# A minibinder's sheet against a bacterial peroxiredoxin

The binder covers a patch of bacterial thioredoxin-dependent peroxiredoxin where a helix begins, its largely nonpolar face ringed by charged, polar and aromatic side chains. Four strands of the 92-residue binder lie across this surface.

Target sequence: MLGIGDKFPDFKLQDQDDNWVTKSDTLGSKTIYYFYPKDDTPGCTVEACEIRDSMPHFEGVKVFGISPDSAKSHKKFVDKFSLNFRLLSDIDKLLCEACGVWSVKSMYGKAYMGVERTTFLVDEKGVVIKVWNKVKPQGHSAELREALSAQMSA

Starting binder sequence: EDYLKEYSNPKVVKATKKEFGKLVILIFYIYKGVRYSEAAIKEFIKKFNLKPEKVKWEMEDYDDDDDAFFLEIDKGSLTKEVVKFIFDNFFI

Here is the predicted structure of the unmutated complex.
């Protein structure tokens, strides 16, 4: 899995409006990349809506949600919950795999492949400076705000 | 809110809710090994005349001791009787 001190992988993915985003577009700002399994599920909704509500605390920071869903699915999710940040369509799971978040998950003793909820904080040069793995949807936005506050104080 | 604090079940550690416009998502933290009953969810939808397409649920790993069960319904459907049914019937 991608770790502190690693360069965030290059990518070229579409957002919910079919606009392309690359890693180069994020350089010069801190960036939050949060990976979640699937649009419009209750857990992903809690996570996305809490991040939406925390966006005023992320001023000067780019925020992207990443899932294997299509841009059309992302657009519906954004519209339904009035999300105020971009969702990137990793349909082929190449960015998920490069970050090590496409992994074996288990529920009721059955294994399956899926996105492990994982968030990376990446600095202005594209270097990972913080990682949250196995993220819990409720309360994660507070963890992000706390981490960004610590960065501002340093 | 108050409804979630009025009931208990030995299989439930705690319950909270989050409201998003006309929707509410109930979050039940349950002990590892506890399962949810799909049959109870189907009975719930029928008993309270809910629209099946408006009821979503999932279970996720939370920590070493607990899992989280999420239930999304219309906010207007959240009553004392709904909460009681969930506490009494959903977890096995």
């Amino acid at each position: 899995m991608l770790g502190i001190g690693d360069k965030f992988p290059d990518f070229k993915l579409q957002d919910q409006d079919d606009n392309w985003v690359t890693k180069s577009d994020t350089l010069g700002s801190k960036t939050i990349y949060y990976f979640y399994p699937k649009d419009d599920t209750p857990g992903c909704t809690v996570e996305a809506c809490e991040i939406r509500d925390s966006m005023p605390h992320f001023e000067g920071v780019k925020v992207f949600g990443i899932s294997p869903d299509s841009a059309k699915s992302h657009k519906k999710f954004v519209d339904k919950f009035s999300l105020n940040f971009r969702l990137l369509s990793d349909i082929d799971k190449l960015l998920c795999e490069a970050c090590g978040v496409w992994s074996v998950k288990s529920m009721y003793g059955k294994a399956y492949m899926g996105v492990e909820r994982t968030t990376f904080l990446v600095d202005e040069k594209g270097v990972v400076i913080k990682v949250w793995n196995k993220v819990k949807p409720q309360g994660h936005s507070a963890e992000l705000r706390e981490a960004l506050s610590a960065q501002m104080s340093a | 809110e108050d409804y979630l604090k009025e009931y208990s079940n030995p299989k439930v550690v705690k319950a909270t809710k989050k409201e998003f416009g006309k929707l509410v998502i109930l979050i039940f933290y349950i002990y590892k090994g506890v399962r949810y009953s799909e049959a109870a969810i189907k009975e719930f939808i029928k008993k309270f005349n809910l629209k099946p397409e408006k009821v979503k649920w999932e279970m996720e790993d939370y920590d070493d001791d607990d899992d989280a069960f999420f239930l999304e319904i219309d906010k207007g459907s959240l009553t004392k009787e709904v909460v009681k049914f969930i506490f009494d019937n959903f977890f096995i």

The target's P42, G43, T45 and V46 form the center of the patch, with D40, E50, F81, Y108, R117 and Q138 around it. All structures and effects described here are computed predictions of the interface, not measurements. Each mutant is made from, and compared with, the template, meaning the best design so far.

## The central helix and neighboring loops

Binder I25 rests against target P42, T45 and V46, and I25E replaces it with an acid. Predicted binding is much weaker. The mutant has no reliable placement on the target, plausibly because burying a charge against this surface is costly.

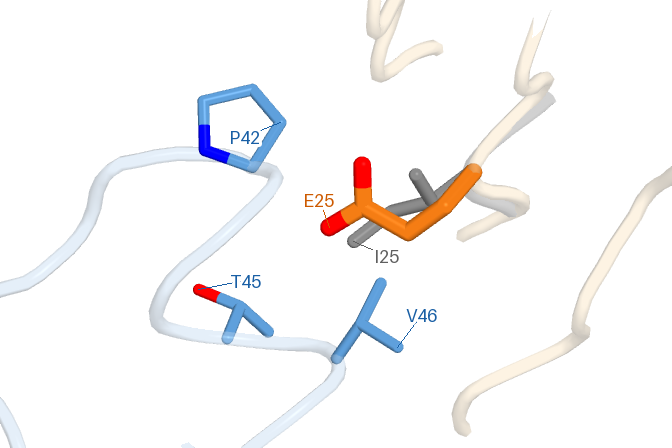
Binder mutation I25E beside target P42, T45 and V46, with the old side chain gray, the new one orange and target residues blue. Only one of the repeated predictions is pictured each time, with dashes for its possible hydrogen bonds; the text follows the consensus of the predictions, so the two can differ.

The next mutant combines Y36P, K42N and D61E. Binder Y36 lies against target Y108 and makes a backbone hydrogen bond to it, binder K42 has no steady partner, and binder D61 grazes target M107. Computed binding goes up, and this becomes the template. The proline keeps the Y108 contact without the hydrogen bond, the asparagine gains no partner, and the glutamate brushes target S106 and M107. Proline may stiffen its loop, but no single mutation can take the credit.

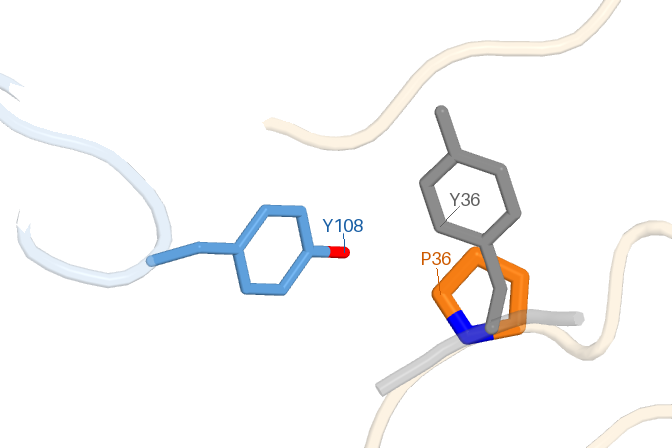
Binder mutation Y36P beside target Y108.

L23P, E58L and Y62W come together. In the template, L23 touches target F81, Y62 touches target K136, and E58 lies on target P42 while hydrogen bonding to the backbone of G43. By the model, this mutant is far less likely to bind. Its position on the target is uncertain. Proline may disrupt its strand and leucine cannot make the glutamate's hydrogen bond, though these effects are not separated.

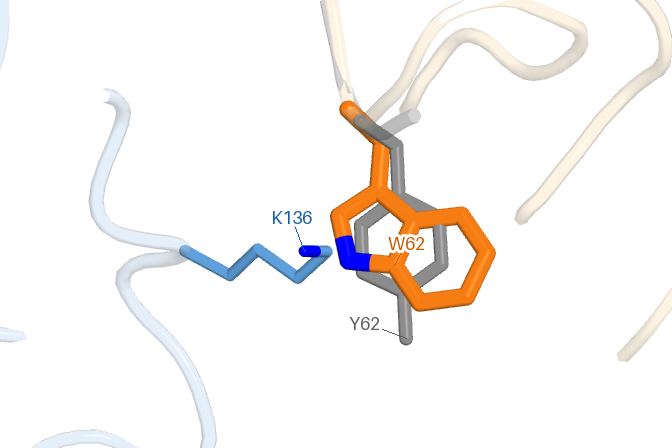
Binder mutation Y62W near target K136, overlaid on the template's pose.

K18N, E58F and F70N change that same glutamate, the lysine that pairs with target E50, and the ring covering target P42, G43, V46 and P137. Together they are predicted to impair binding severely. No dependable complex emerges, and any of the three could be responsible.

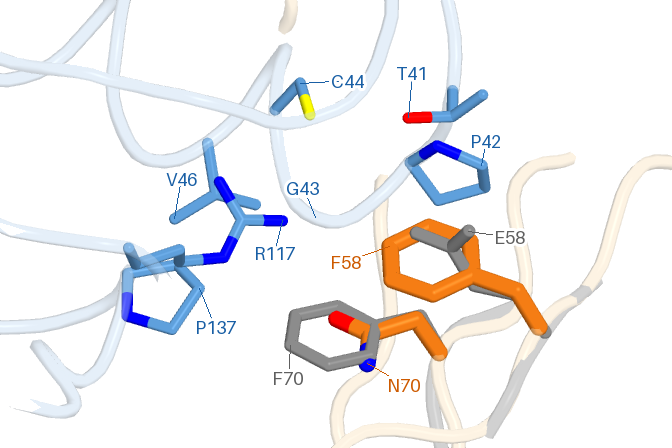
Binder mutations F70N and E58F overlaid on the template's pose, near target P42, G43, V46 and P137.

E58F alone isolates the position contacting target P42 and G43. Computed binding drops steeply, again without a trustworthy pose. This mutation is therefore damaging by itself. Both phenylalanine and the earlier leucine lack a side-chain hydrogen-bond acceptor, which suggests that the backbone at the start of the target helix needs a polar partner.

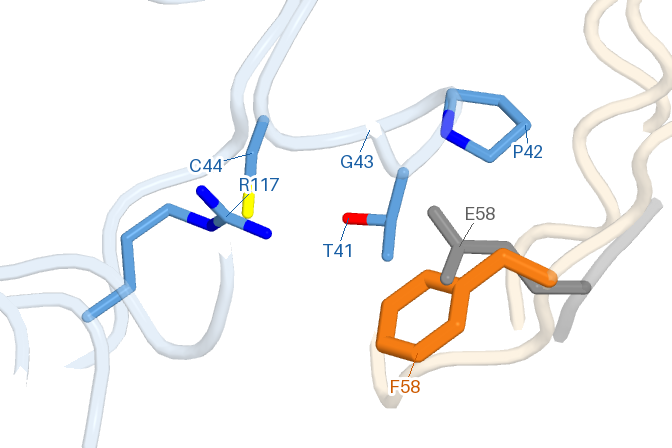
Binder mutation E58F among target T41, P42, G43, C44 and R117.

## Along the helix toward target C49 and Q138

F20G, I25M and Y62E alter the binder's contacts with target V46, C49 and F81, with the central helix, and with target K136, respectively. Predicted binding is far weaker. The glycine only grazes F81, the methionine keeps T45 and V46 but misses P42, and the glutamate still touches K136. Binder M59 also leaves target M107. New salt bridges, from binder D65 and E72 to target K136 and K80, apparently cannot replace the lost nonpolar packing.

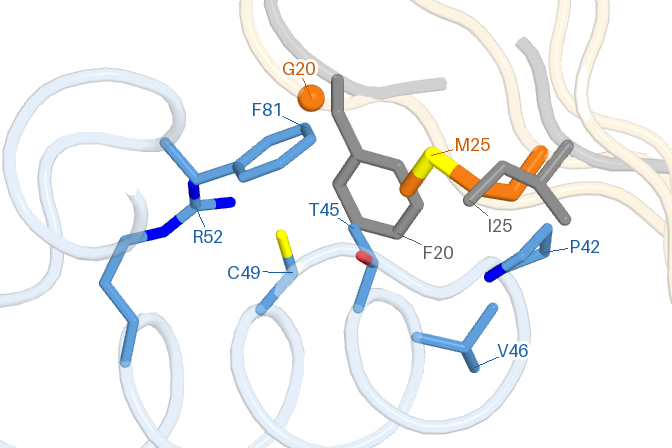
Binder mutations I25M and F20G beside target P42, T45, V46, C49 and F81.

F20M and I25L revisit those two helix-facing positions, while E60L replaces the binder's salt-bridge partner for target R117. The combination is predicted to weaken binding greatly. With no credible pose, new contacts cannot be read. Altered nonpolar shapes, the missing charge or both may be at fault.

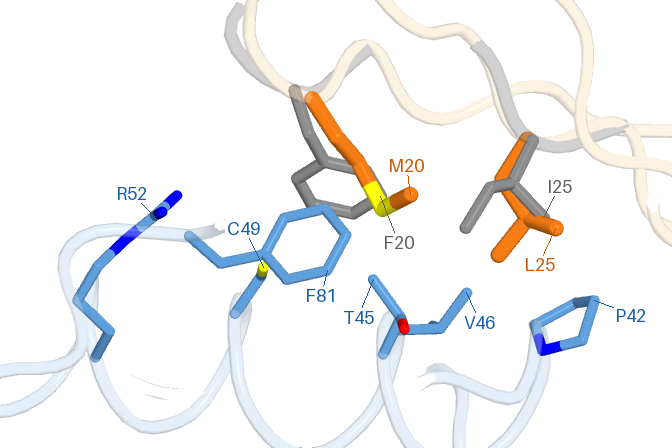
Binder mutations F20M and I25L overlaid on the template's pose, near target P42, V46, C49 and F81.

T16E replaces a binder threonine that hydrogen bonds to target Q138. This mutant is more likely to bind, by the model, and becomes the template. The glutamate only skims Q138, and binder F20 loses its contact with target F81, so the contacts do not explain the gain.

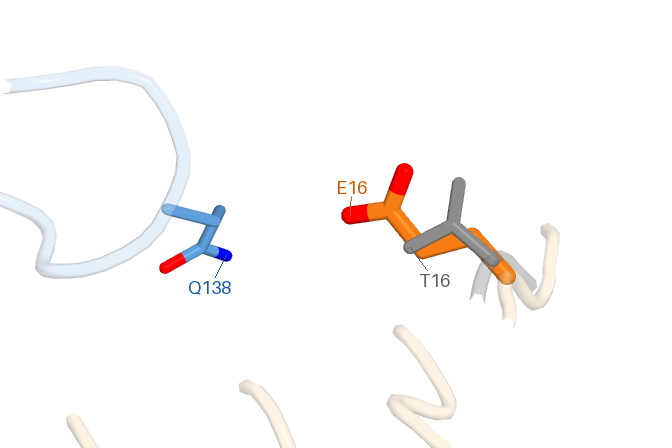
Binder mutation T16E beside target Q138.

## Around target D40 and P42

Binder E72 sits against target P42, close to the like charge of target D40. With E72T, computed binding falls sharply. Threonine removes the repulsion but hardly reaches P42, and binder F70 loses target P137. Packing here seems to matter more than relieving the charge.

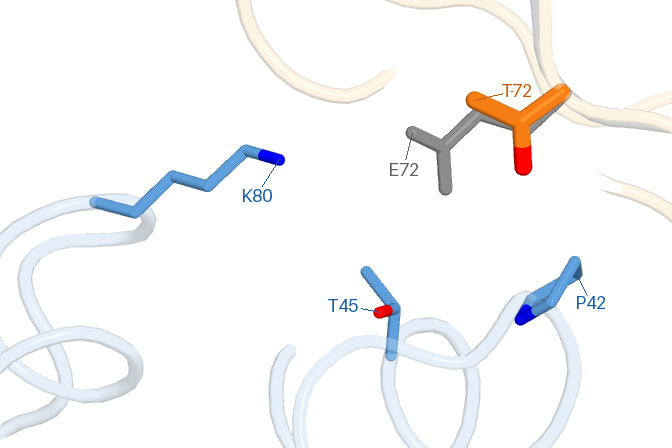
Binder mutation E72T near target P42, T45 and K80.

W57Y exchanges an aromatic residue that only brushes target P42. Predicted binding is essentially unchanged, and the template keeps tryptophan. Tyrosine makes the same glancing contact, suggesting that either ring serves.

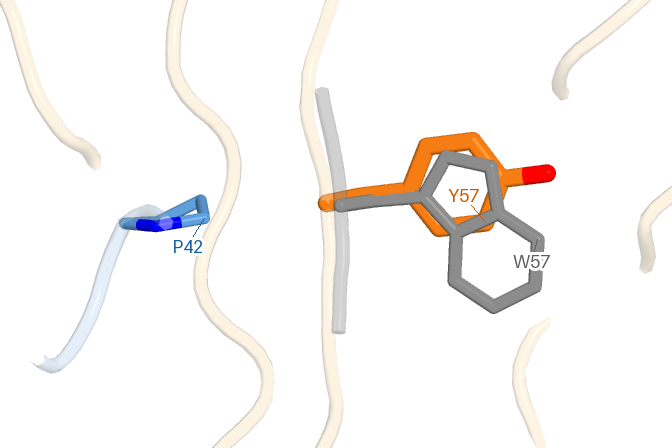
Binder mutation W57Y beside target P42.

F20I, M59E and E72Y arrive together. Template F20 covers target V46 and C49, M59 meets target M107 and Y108, and E72 touches target P42. By the model, the mutant is much less likely to bind. It does gain hydrogen bonds, from the tyrosine to target D40 and K80 and from the glutamate to Y108. However, binder I20 touches target C49 and F81 but misses V46, binder F70 also loses V46, and binder I27 and Y29 lose their contacts with target Q138. The added polar contacts probably fail to repay these losses.

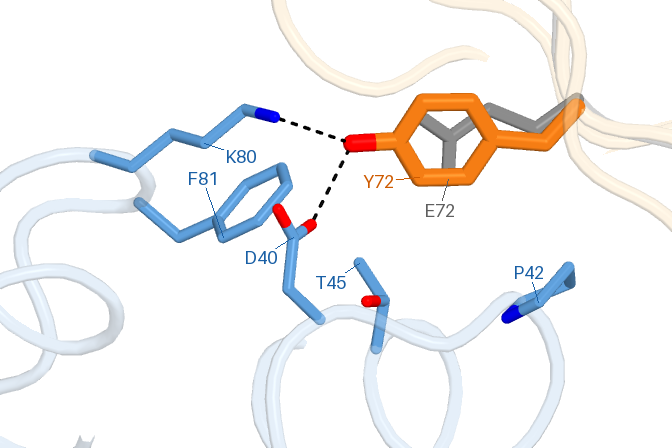
Binder mutation E72Y among target D40, P42, K80 and F81.

K56I replaces a lysine that touches target P42, sits near the positive target K80, and holds target D40 through a salt bridge and a hydrogen bond to its backbone. The mutation is predicted to impair binding. Isoleucine retains only the P42 contact, so the bonds to D40 appear to outweigh any repulsion from K80.

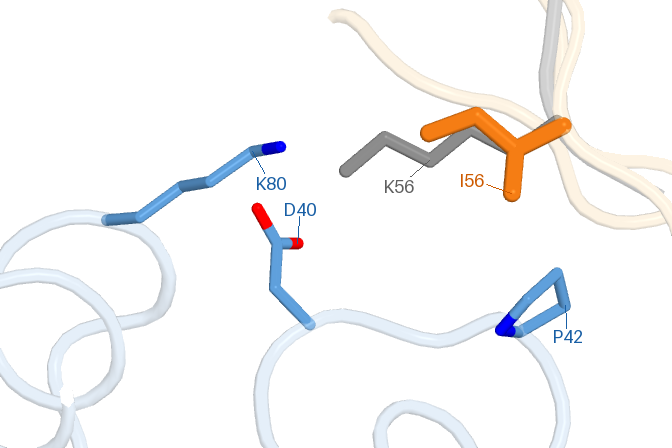
Binder mutation K56I near target D40, P42 and K80.

## The charged rim

K18R, L23V and E60R change the binder's partners for target E50, F81 and R117, respectively. Computed binding holds about level, and the template is retained. Binder R18 keeps the salt bridge and V23 keeps the packing, but R60 now faces a like charge. New contacts may compensate: binder F20 meets target F81, binder Y29 leans on target Q138, and binder E58 hydrogen bonds to target T41.

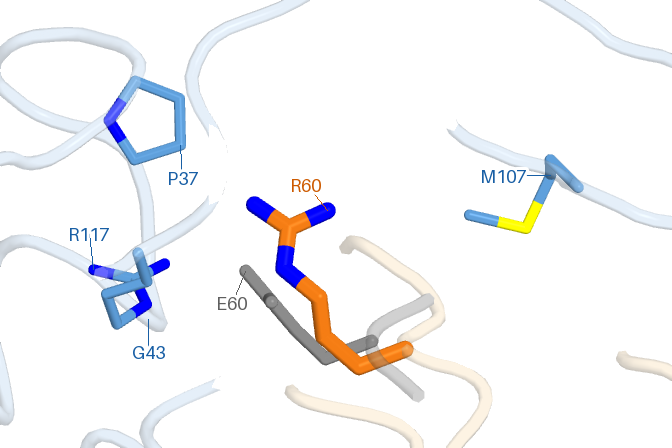
Binder mutation E60R near target P37, G43, M107 and R117.

D65K reverses the charge of a binder loop residue with no lasting target contact. Predicted binding is stronger, and the mutation joins the template. The lysine has no steady partner either, so direct contacts offer no explanation. A longer-range electrostatic effect in this acidic loop is one possibility.

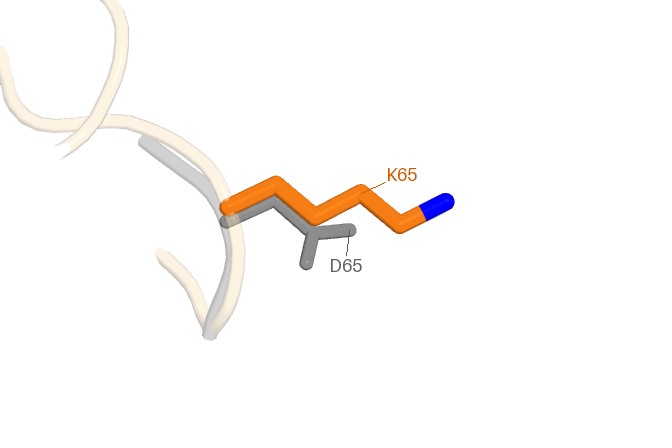
Binder mutation D65K, with no target residue near enough to draw.

E60R now appears alone, replacing the glutamate paired with target R117. It is predicted to weaken binding drastically. The arginine lies near the positive target K105 and R117, and binder F70 loses target P137, although binder E58 again gains its bond to target T41. Repulsion is a likely cost, but it seems to depend on context: the same mutation is tolerated alongside K18R and L23V on the template lacking D65K.

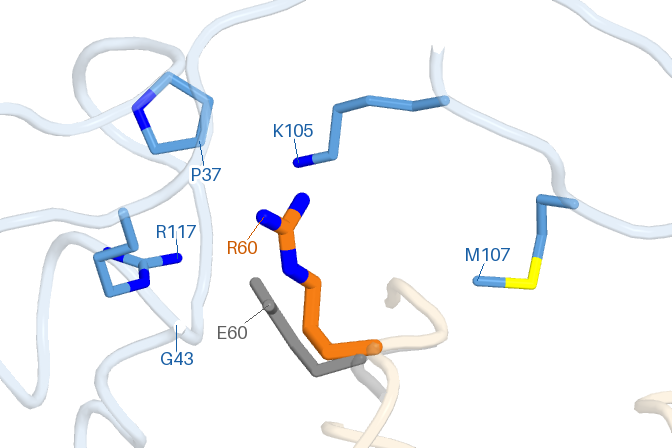
Binder mutation E60R near target K105, M107 and R117.

E72D shortens the binder acid that touches target P42 and neighbors target D40. Computed binding goes down. Aspartate still contacts P42 and is no longer close to D40, so the contacts give no clear reason. Taken with the threonine and tyrosine mutants, this may mean that glutamate's reach and shape fit best.

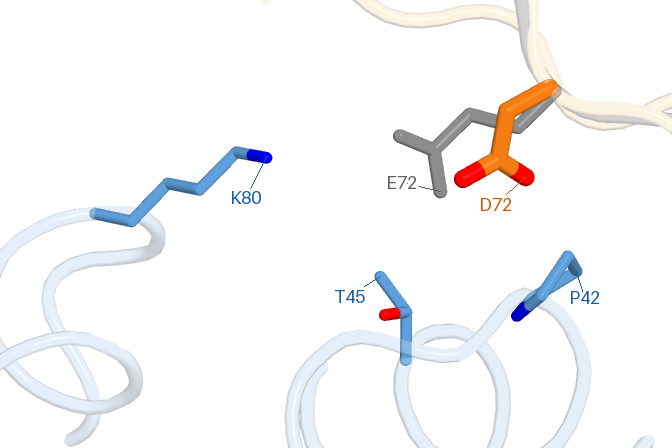
Binder mutation E72D near target P42, T45 and K80.

## The whole interface

The best design carries T16E, Y36P, K42N, D61E and D65K. Its predicted binding is much stronger than the starting binder's, and its interface is modelled with confidence.

Final binder sequence: EDYLKEYSNPKVVKAEKKEFGKLVILIFYIYKGVRPSEAAINEFIKKFNLKPEKVKWEMEEYDDKDDAFFLEIDKGSLTKEVVKFIFDNFFI

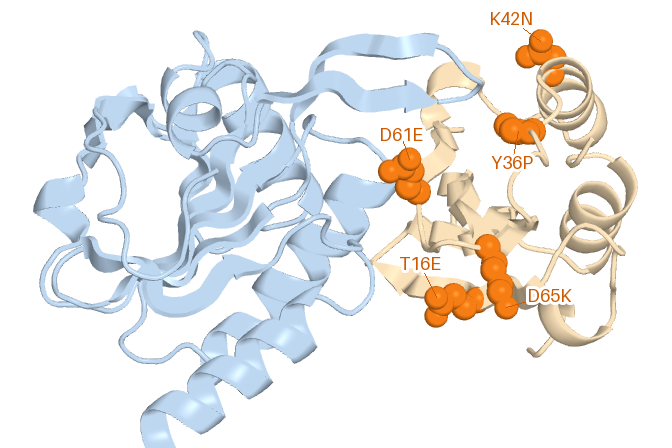
The final complex, with the target pale blue, the binder pale orange and side chains that differ from the start as orange spheres.

The predictions favor nonpolar cover over the target's central helix, supplied by binder I25, F20 and F70, although the two rings are changed only in combinations. Around that core they favor matched polar partners: binder E58 for the backbone of target G43, binder K56 for target D40, and binder E60 for target R117. Glutamate is preferred at binder position 72, while either lysine or arginine at position 18 pairs with target E50.

The predicted gains come from the periphery, with glutamate at binder position 16, lysine at 65, and the combination containing proline at 36. The model disfavors an acid at binder position 25, nonpolar replacements at 56 or 58, shorter side chains at 72, and new polar contacts won at the expense of packing on target P42 and V46.